Side-chain replacements in a nanobody against a Lachnospiraceae DUF3783 protein

A helical glutamate, ringed by side chains from the nanobody's framework and CDR3, marks the binding site on the target, a DUF3783 domain-containing protein from Lachnospiraceae. The site continues across a strand and onto a helix bearing glutamates and methionines. All structures and effects described here come from computation, and none has been measured in the laboratory.

Target sequence: MRSSVLCYNLKGTKKGKQIAMIFGFLGYKVRHVEKEEYMLPVGALAGTDKAEDAASVCAEDGFSDEMLVINAASEDMMDKALFLMRKEGIKIGLKAMLTPSNREWTSIALHDEIQKEHEYMKEMERNKKD

Starting nanobody (VHH) sequence: EVQLLESGGGEVQPGGSLRLSCAASGFTFSDYAMSWYRQAPGKQREWVSTITDDGSTAYAESVKGRFTISRDNAKNTLYLQMSSLRAEDTAVYYCAKNHEPDQPYSSLMVSWGQGTLVTVKP

Computed backbone of the complex, before any changes:
């Protein structure tokens, strides 16, 4: 199975080009997800180069945050991609791994879940002591 | 292949204590932040606690002061000491390896164990 990465709101940007170079170098298939596709399952998006088949209901506004959904074929592939991003100083705050439990989620649902985590992260920073 | 095997769950009365363990293999344990999460019936999985590779700890407000996360890097084992348990603590508890060192608290960048059930009975 080939690794893939879904990119959101990065098409045409300098950061998006850097990400495509890093992931492409490692053998990932890179896909830029358009707002019209945000209601499709992320697993379907990650498993195809040009899934176009379902006319789905487009989310009215979508979201404008940069986001990555990473479908790594192995733990090593995941760790290498994240290492190269750190080495090159590339920061994407909204990231998720594709898993069996979330492959049926839409990009909208996944984005909402990551935003909820940001609330926890704020609380964790206030609680960090040791 | 990353493997995380939780143990130590069971039934306990309110106010009781339990110690959960997570045996880890398939990666260099000492290089990664490790976390505990829990999922109560009908609820979303929630973050409980994280310990970084250098030993810094953080806790969800709901468990702060009652739970203690620790790790033994020589044994590749993560622990959660739970005390003053309440009915609200009833959940399946999951060990998690965090892939993102800059965001060690992200639940969507983790590999999960199978979970161990903790039941606090009235």
């Amino acid at each position: 199975m080939r690794s893939s990465v879904l990119c959101y709101n990065l098409k045409g940007t300098k950061k998006g080009k850097q990400i495509a170079m890093i992931f492409g170098f490692l053998g990932y298939k890179v896909r830029h997800v358009e707002k019209e596709e945000y209601m499709l399952p992320v697993g379907a998006l990650a498993g195809t180069d040009k899934a176009e088949d379902a006319a789905s209901v487009c989310a009215e506004d979508g979201f404008s945050d940069e986001m990555l959904v990473i479908n790594a074929a192995s733990e090593d592939m995941m760790d290498k991609a994240l290492f190269l991003m750190r080495k090159e100083g590339i920061k994407i705050g909204l990231k998720a791994m594709l898993t069996p439990s979330n492959r049926e989620w839409t990009s909208i649902a996944l984005h909402d879940e990551i935003q909820k985590e940001h609330e926890y992260m704020k609380e964790m920073e206030r609680n960090k002591k040791d | 292949e990353v493997q995380l095997l939780e143990s130590g769950g069971g039934e306990v009365q309110p106010g009781g204590s339990l110690r959960l363990s997570c045996a880890a293999s398939g990666f260099t344990f000492s290089d990664y932040a490790m976390s505990w999460y829990r999922q109560a019936p009908g609820k979303q999985r929630e973050w409980v606690s994280t310990i970084t590779d250098d030993g810094s700890t953080a806790y969800a407000e709901s468990v702060k002061g009652r739970f203690t996360i620790s790790r033994d890097n020589a044994k590749n084992t993560l622990y959660l000491q739970m005390s003053s348990l309440r009915a609200e603590d009833t959940a399946v508890y999951y060990c998690a390896k965090n892939h993102e060192p800059d965001q060690p608290y992200s639940s969507l960048m983790v590999s999960w164990g199978q979970g161990t059930l903790v039941t606090v009975k009235p």

Numbering is sequential along each chain and follows no antibody scheme; the glutamate is target E75. Each step makes a replacement in the reference, the best design so far, and is judged against it.

Step 1 makes S106Y in CDR3, where the serine hydrogen-bonds to target E117. Computed binding goes down. The variant cannot be placed reliably on the target, so its contacts are unknown, but the ring may be too bulky for this position.

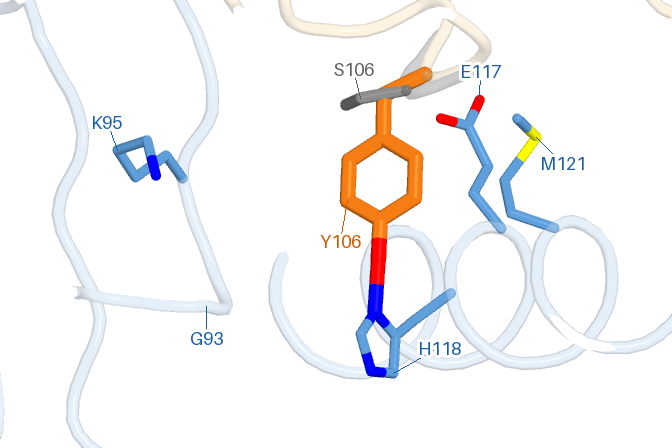
S106Y, with the old side chain in gray, the new one in orange, and target G93, K95, E117, H118 and M121 in blue. Dashes in these pictures mark polar contacts in a single prediction; the text follows the consensus of the predictions, so the two can differ.

Step 2, S111G, removes a CDR3 hydroxyl that hydrogen-bonds to target E75. The variant is predicted to bind worse, and its binding geometry is uncertain. Glycine cannot supply that side-chain bond and may also loosen the loop.

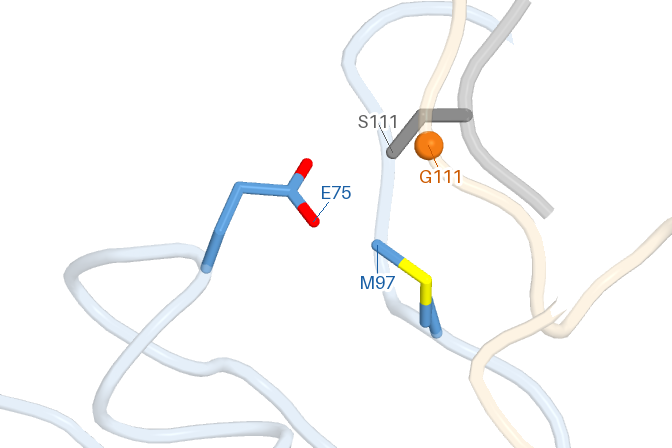
S111G beside target E75 and M97.

In step 3, H99P replaces a CDR3 histidine that hydrogen-bonds to target E75 and D79 and rests against M78 and M97. Predicted affinity decreases. No dependable complex emerges, plausibly because proline donates no hydrogen bonds and restricts the backbone.

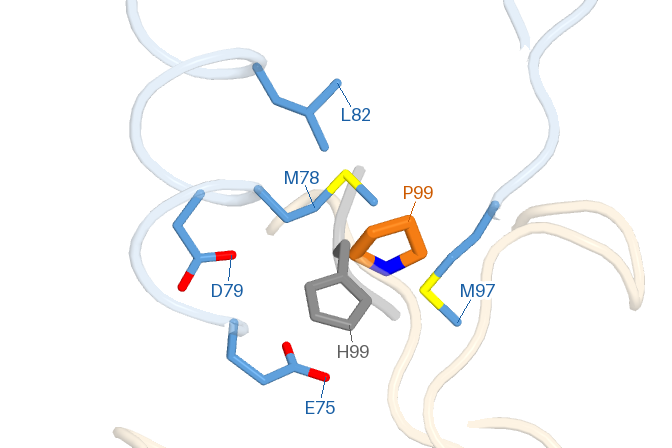
H99P among target E75, M78, D79, L82 and M97.

Step 4 tests K97H at the base of CDR3, where the lysine forms salt bridges with target E75 and D79. The predicted effect is negative, and the arrangement of the chains is unresolved. Histidine is shorter and mostly neutral, so it probably complements this acidic pair poorly.

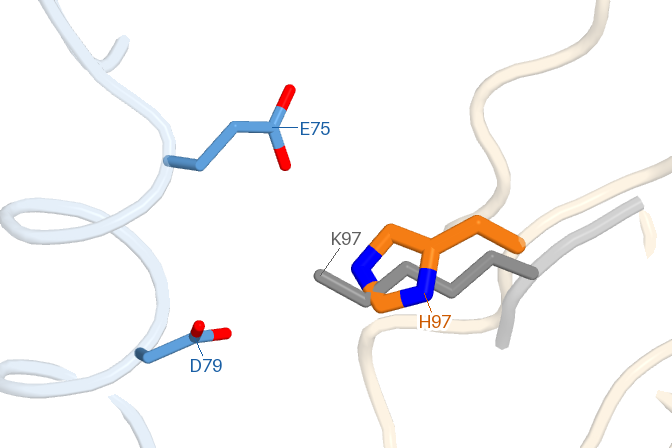
K97H beside target E75 and D79.

Step 5, S111H, returns to the serine bonded to target E75. This variant is expected to be a weaker binder and has no reliable placement. Taken with the glycine result, this suggests that the position needs a side chain both small and able to donate a hydrogen bond.

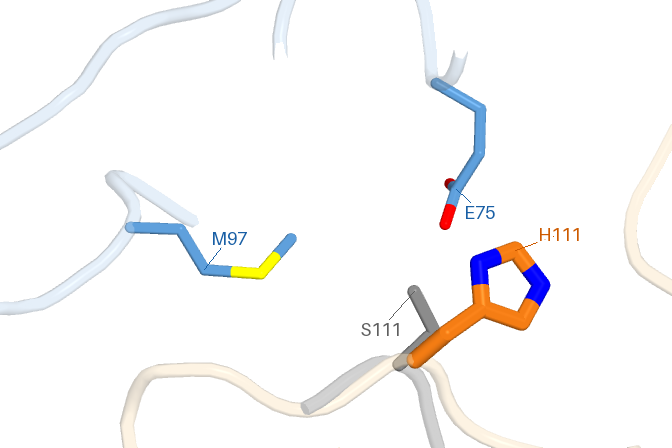
S111H with target E75 and M97.

Step 6 makes Y105F in CDR3, where the tyrosine lies against target M121 and M124. Computed binding is essentially unchanged, and the replacement is not kept. Phenylalanine still meets target M121, though not M124, so the hydroxyl appears to add little in this design.

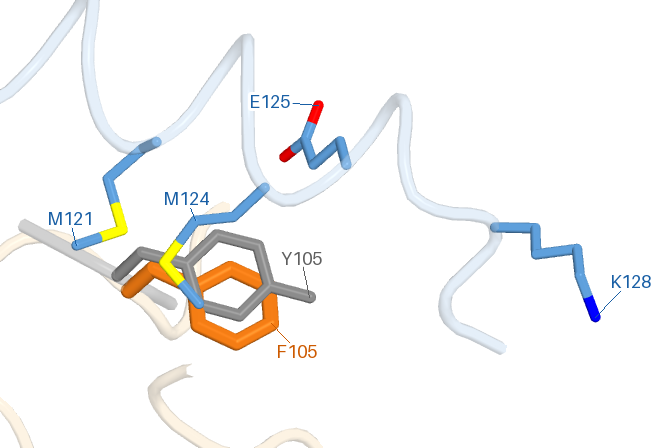
Y105F alongside target M121, M124, E125 and K128.

Step 7, H99Q, exchanges the histidine that contacts target E75, D79, M78 and M97 for glutamine. Predicted affinity decreases, with no trustworthy model of the complex. Glutamine can form hydrogen bonds, so the shape and packing of the histidine ring may matter as well as its polarity.

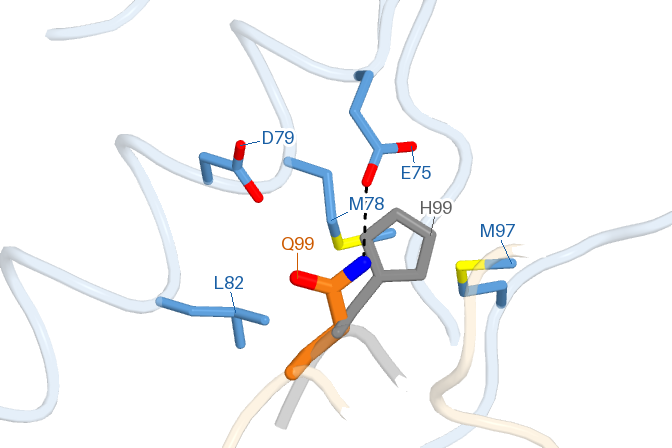
H99Q among target E75, M78, D79, L82 and M97.

Step 8 moves to CDR2 with Y59S, at a tyrosine that has no persistent target contact. The predicted effect is neutral, and the reference stands. Serine grazes target M124, while binder Q103 and Y105 lose their packing against target M121 and M124, respectively, apparently at little cost.

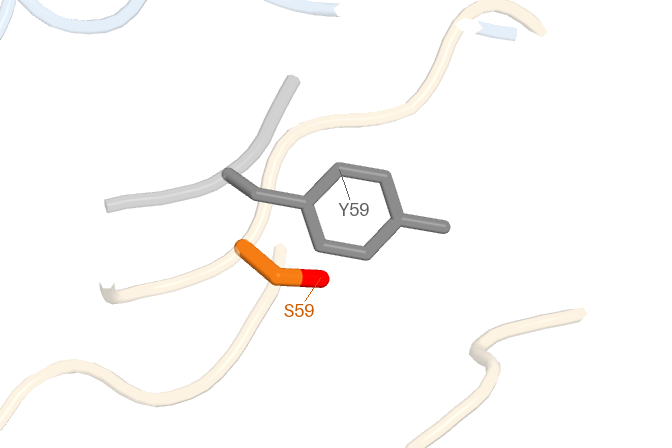
Y59S, with no target residue near enough to be drawn.

Step 9, T57R, alters another CDR2 residue without a steady partner on the target. Predicted affinity stays about level, so threonine is retained. Arginine only brushes target K128. Binder W47 gains contact with target Y120, and the packing lost in step 8 is lost here too; these shifts may offset one another or simply be minor.

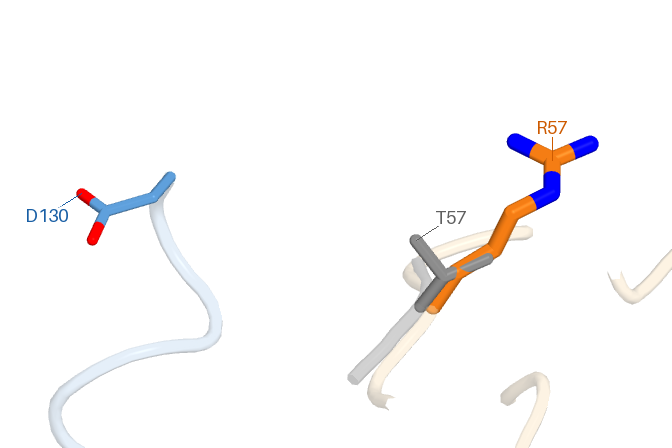
T57R near target D130.

Step 10 makes S106K at the serine that hydrogen-bonds to target E117. The variant is predicted to bind worse, and its contacts cannot be assigned with confidence. Although lysine could in principle pair with a glutamate, it may, like tyrosine, be too large here.

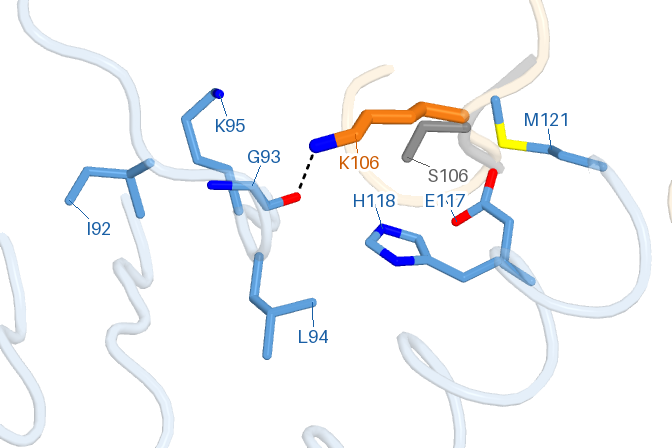
S106K with the surrounding target residues, including K95, E117, H118 and M121.

In step 11, L108F replaces a CDR3 leucine that sits against target A96, E113 and I114 and shares a backbone hydrogen bond with target M97. Predicted affinity increases greatly, and this variant becomes the reference. Phenylalanine preserves those contacts and also reaches target W105, L110 and E117. Elsewhere, binder W47 gains packing against target M121 and binder Y105 against target E125, while binder Q103 leaves M121. The larger, flat ring probably fills a partly hydrophobic pocket that leucine occupies incompletely.

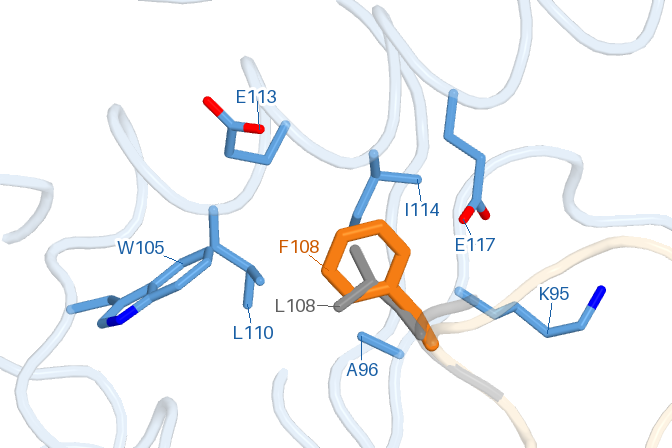
L108F among target K95, A96, W105, L110, E113, I114 and E117.

Step 12, F108I, puts isoleucine in place of the ring lying between target A96, W105, L110 and I114. Computed binding goes down sharply, and no convincing complex is obtained. A shorter side chain that branches close to the backbone probably cannot fill the pocket and may disturb the backbone pairing with target M97.

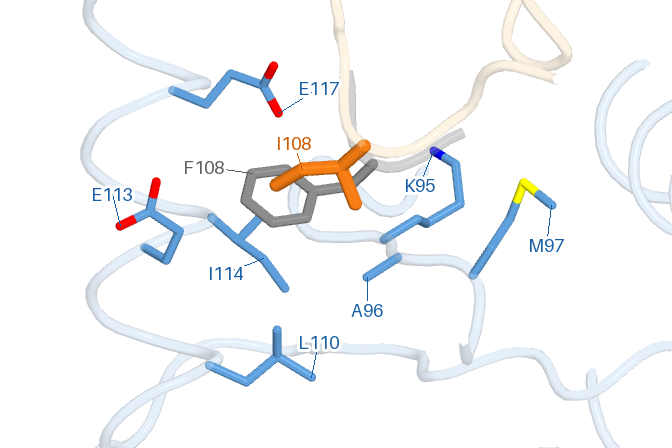
F108I among target K95, A96, M97, L110, E113, I114 and E117.

Step 13 makes M109D in CDR3, where methionine nestles against target L82, K95, A96 and M97. The variant is expected to be a much weaker binder. Its geometry is uncertain, but burying a short, charged side chain against this largely nonpolar surface would sacrifice packing and strip water from the carboxylate.

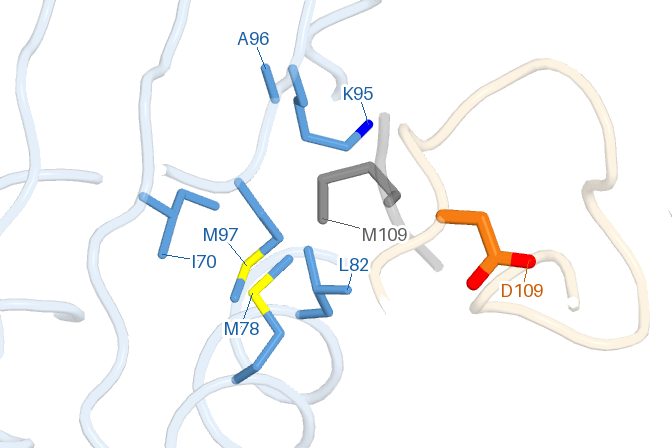
M109D among target I70, M78, L82, K95, A96 and M97.

Step 14, Y105R, replaces the tyrosine that now contacts target M121, M124 and E125. The predicted effect is negative. Arginine stays against target M121 and forms a salt bridge with E125, but approaches the like charge of K128. Packing is also lost between binder W47, H99 and P101 and target M121, E75 and R86, respectively. Repulsion and poorer packing probably outweigh the new charge pair.

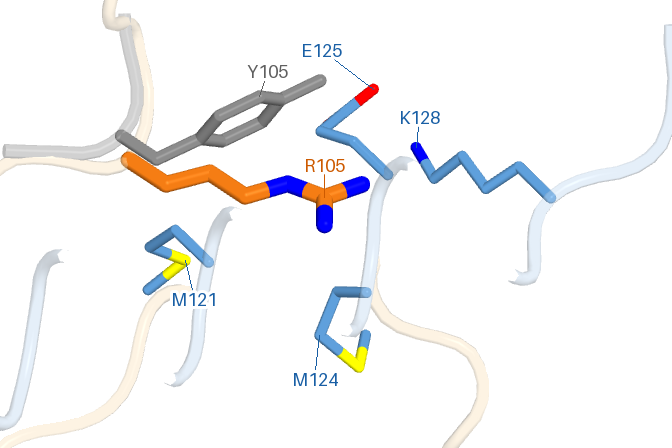
Y105R alongside target M121, M124, E125 and K128.

Step 15 tests S106G, at a serine that in the current reference only skims target K95 and E117. Computed binding goes down. Glycine retains a faint contact with target E117, and binder H99 no longer packs against target E75. Since both larger and smaller residues do worse, serine may help shape the loop while taking up little room.

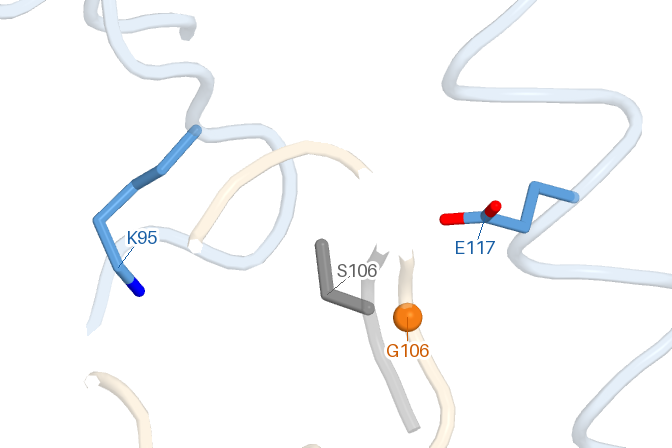
S106G beside target K95 and E117.

In step 16, E100D shortens a CDR3 side chain that lies along target K95 and forms a salt bridge with it. The variant is predicted to bind better and becomes the reference, with F108 carried forward. Aspartate keeps both interactions with target K95. Binder D102 gains a salt bridge to target R86, while binder Y105 loses contact with target M124. The shorter side chain may shift the loop so that its other acid can pair with the target.

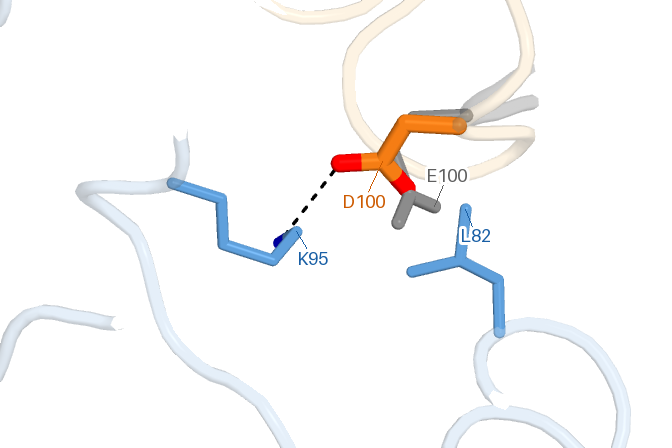
E100D beside target L82 and K95.

Step 17, H99N, changes the histidine that now rests against target E75, M78 and M97 and hydrogen-bonds to D79. Predicted affinity decreases. Asparagine keeps only the contact with target M97; binder Y32 also loses its packing against target D79, and binder T57 loses a backbone hydrogen bond to target K128. As with proline and glutamine, the likely deficit is a ring that can pack and hydrogen-bond at once.

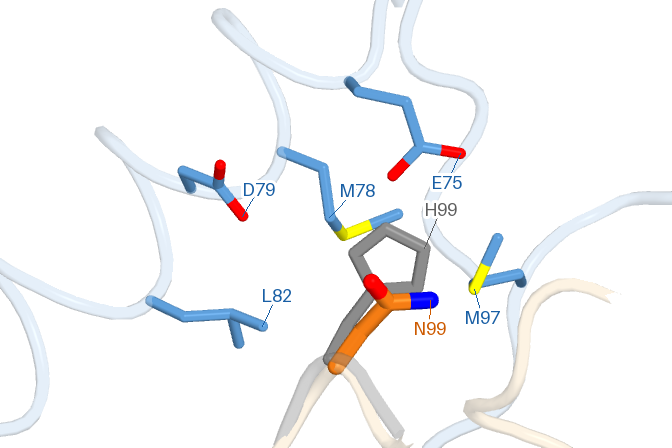
H99N among target E75, M78, D79, L82 and M97.

Step 18 makes Y59M in CDR2, where the tyrosine now has marginal contact with target M124. Computed binding stays about the same, and the replacement is not adopted. Methionine touches target M124 just as lightly, which, like the serine result, suggests a peripheral position.

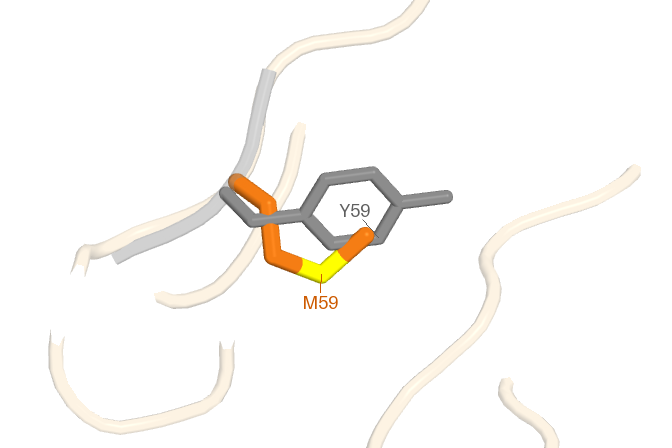
Y59M, with no target residue close enough to be shown.

The best design overall is L108F+E100D. It is expected to be a much stronger binder than the start, and its interface is modelled with confidence.

Final nanobody sequence: EVQLLESGGGEVQPGGSLRLSCAASGFTFSDYAMSWYRQAPGKQREWVSTITDDGSTAYAESVKGRFTISRDNAKNTLYLQMSSLRAEDTAVYYCAKNHDPDQPYSSFMVSWGQGTLVTVKP

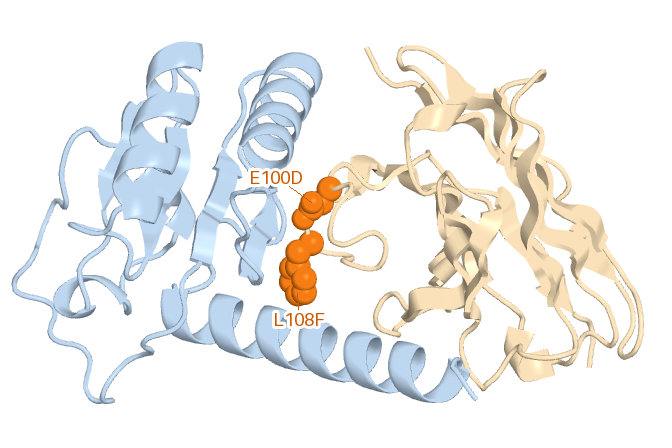
The whole final complex, with the target in pale blue, the binder in pale orange, and the side chains of L108F+E100D as orange spheres.

Against this target, the predictions favor an interface carried by CDR3, with a hydrophobic center flanked by complementary charges. At the center, binder position 108 does best with an aromatic ring against target A96, L110 and I114, and position 109 with a long nonpolar side chain against target L82 and M97. The target's acidic E75 and D79 are best met by binder K97, H99 and S111, which supply a positive charge, a polar ring and a small hydroxyl. The target's basic residues suit short acids, with binder D100 facing K95 and binder D102 facing R86 and K91.

Along the target helix bearing E117 and M121, the predictions favor an aromatic residue at binder position 105 and serine at 106. Binder V2, Y32, W47 and S107 also make contacts but are not varied, and the replacements tried at CDR2 positions 57 and 59 make little computed difference. The changes to avoid, by these predictions, are above all isoleucine at 108 and an acid at 109, followed by arginine at 105, glycine or bulky residues at 106 and 111, and loss of the binder's K97 charge or H99 ring.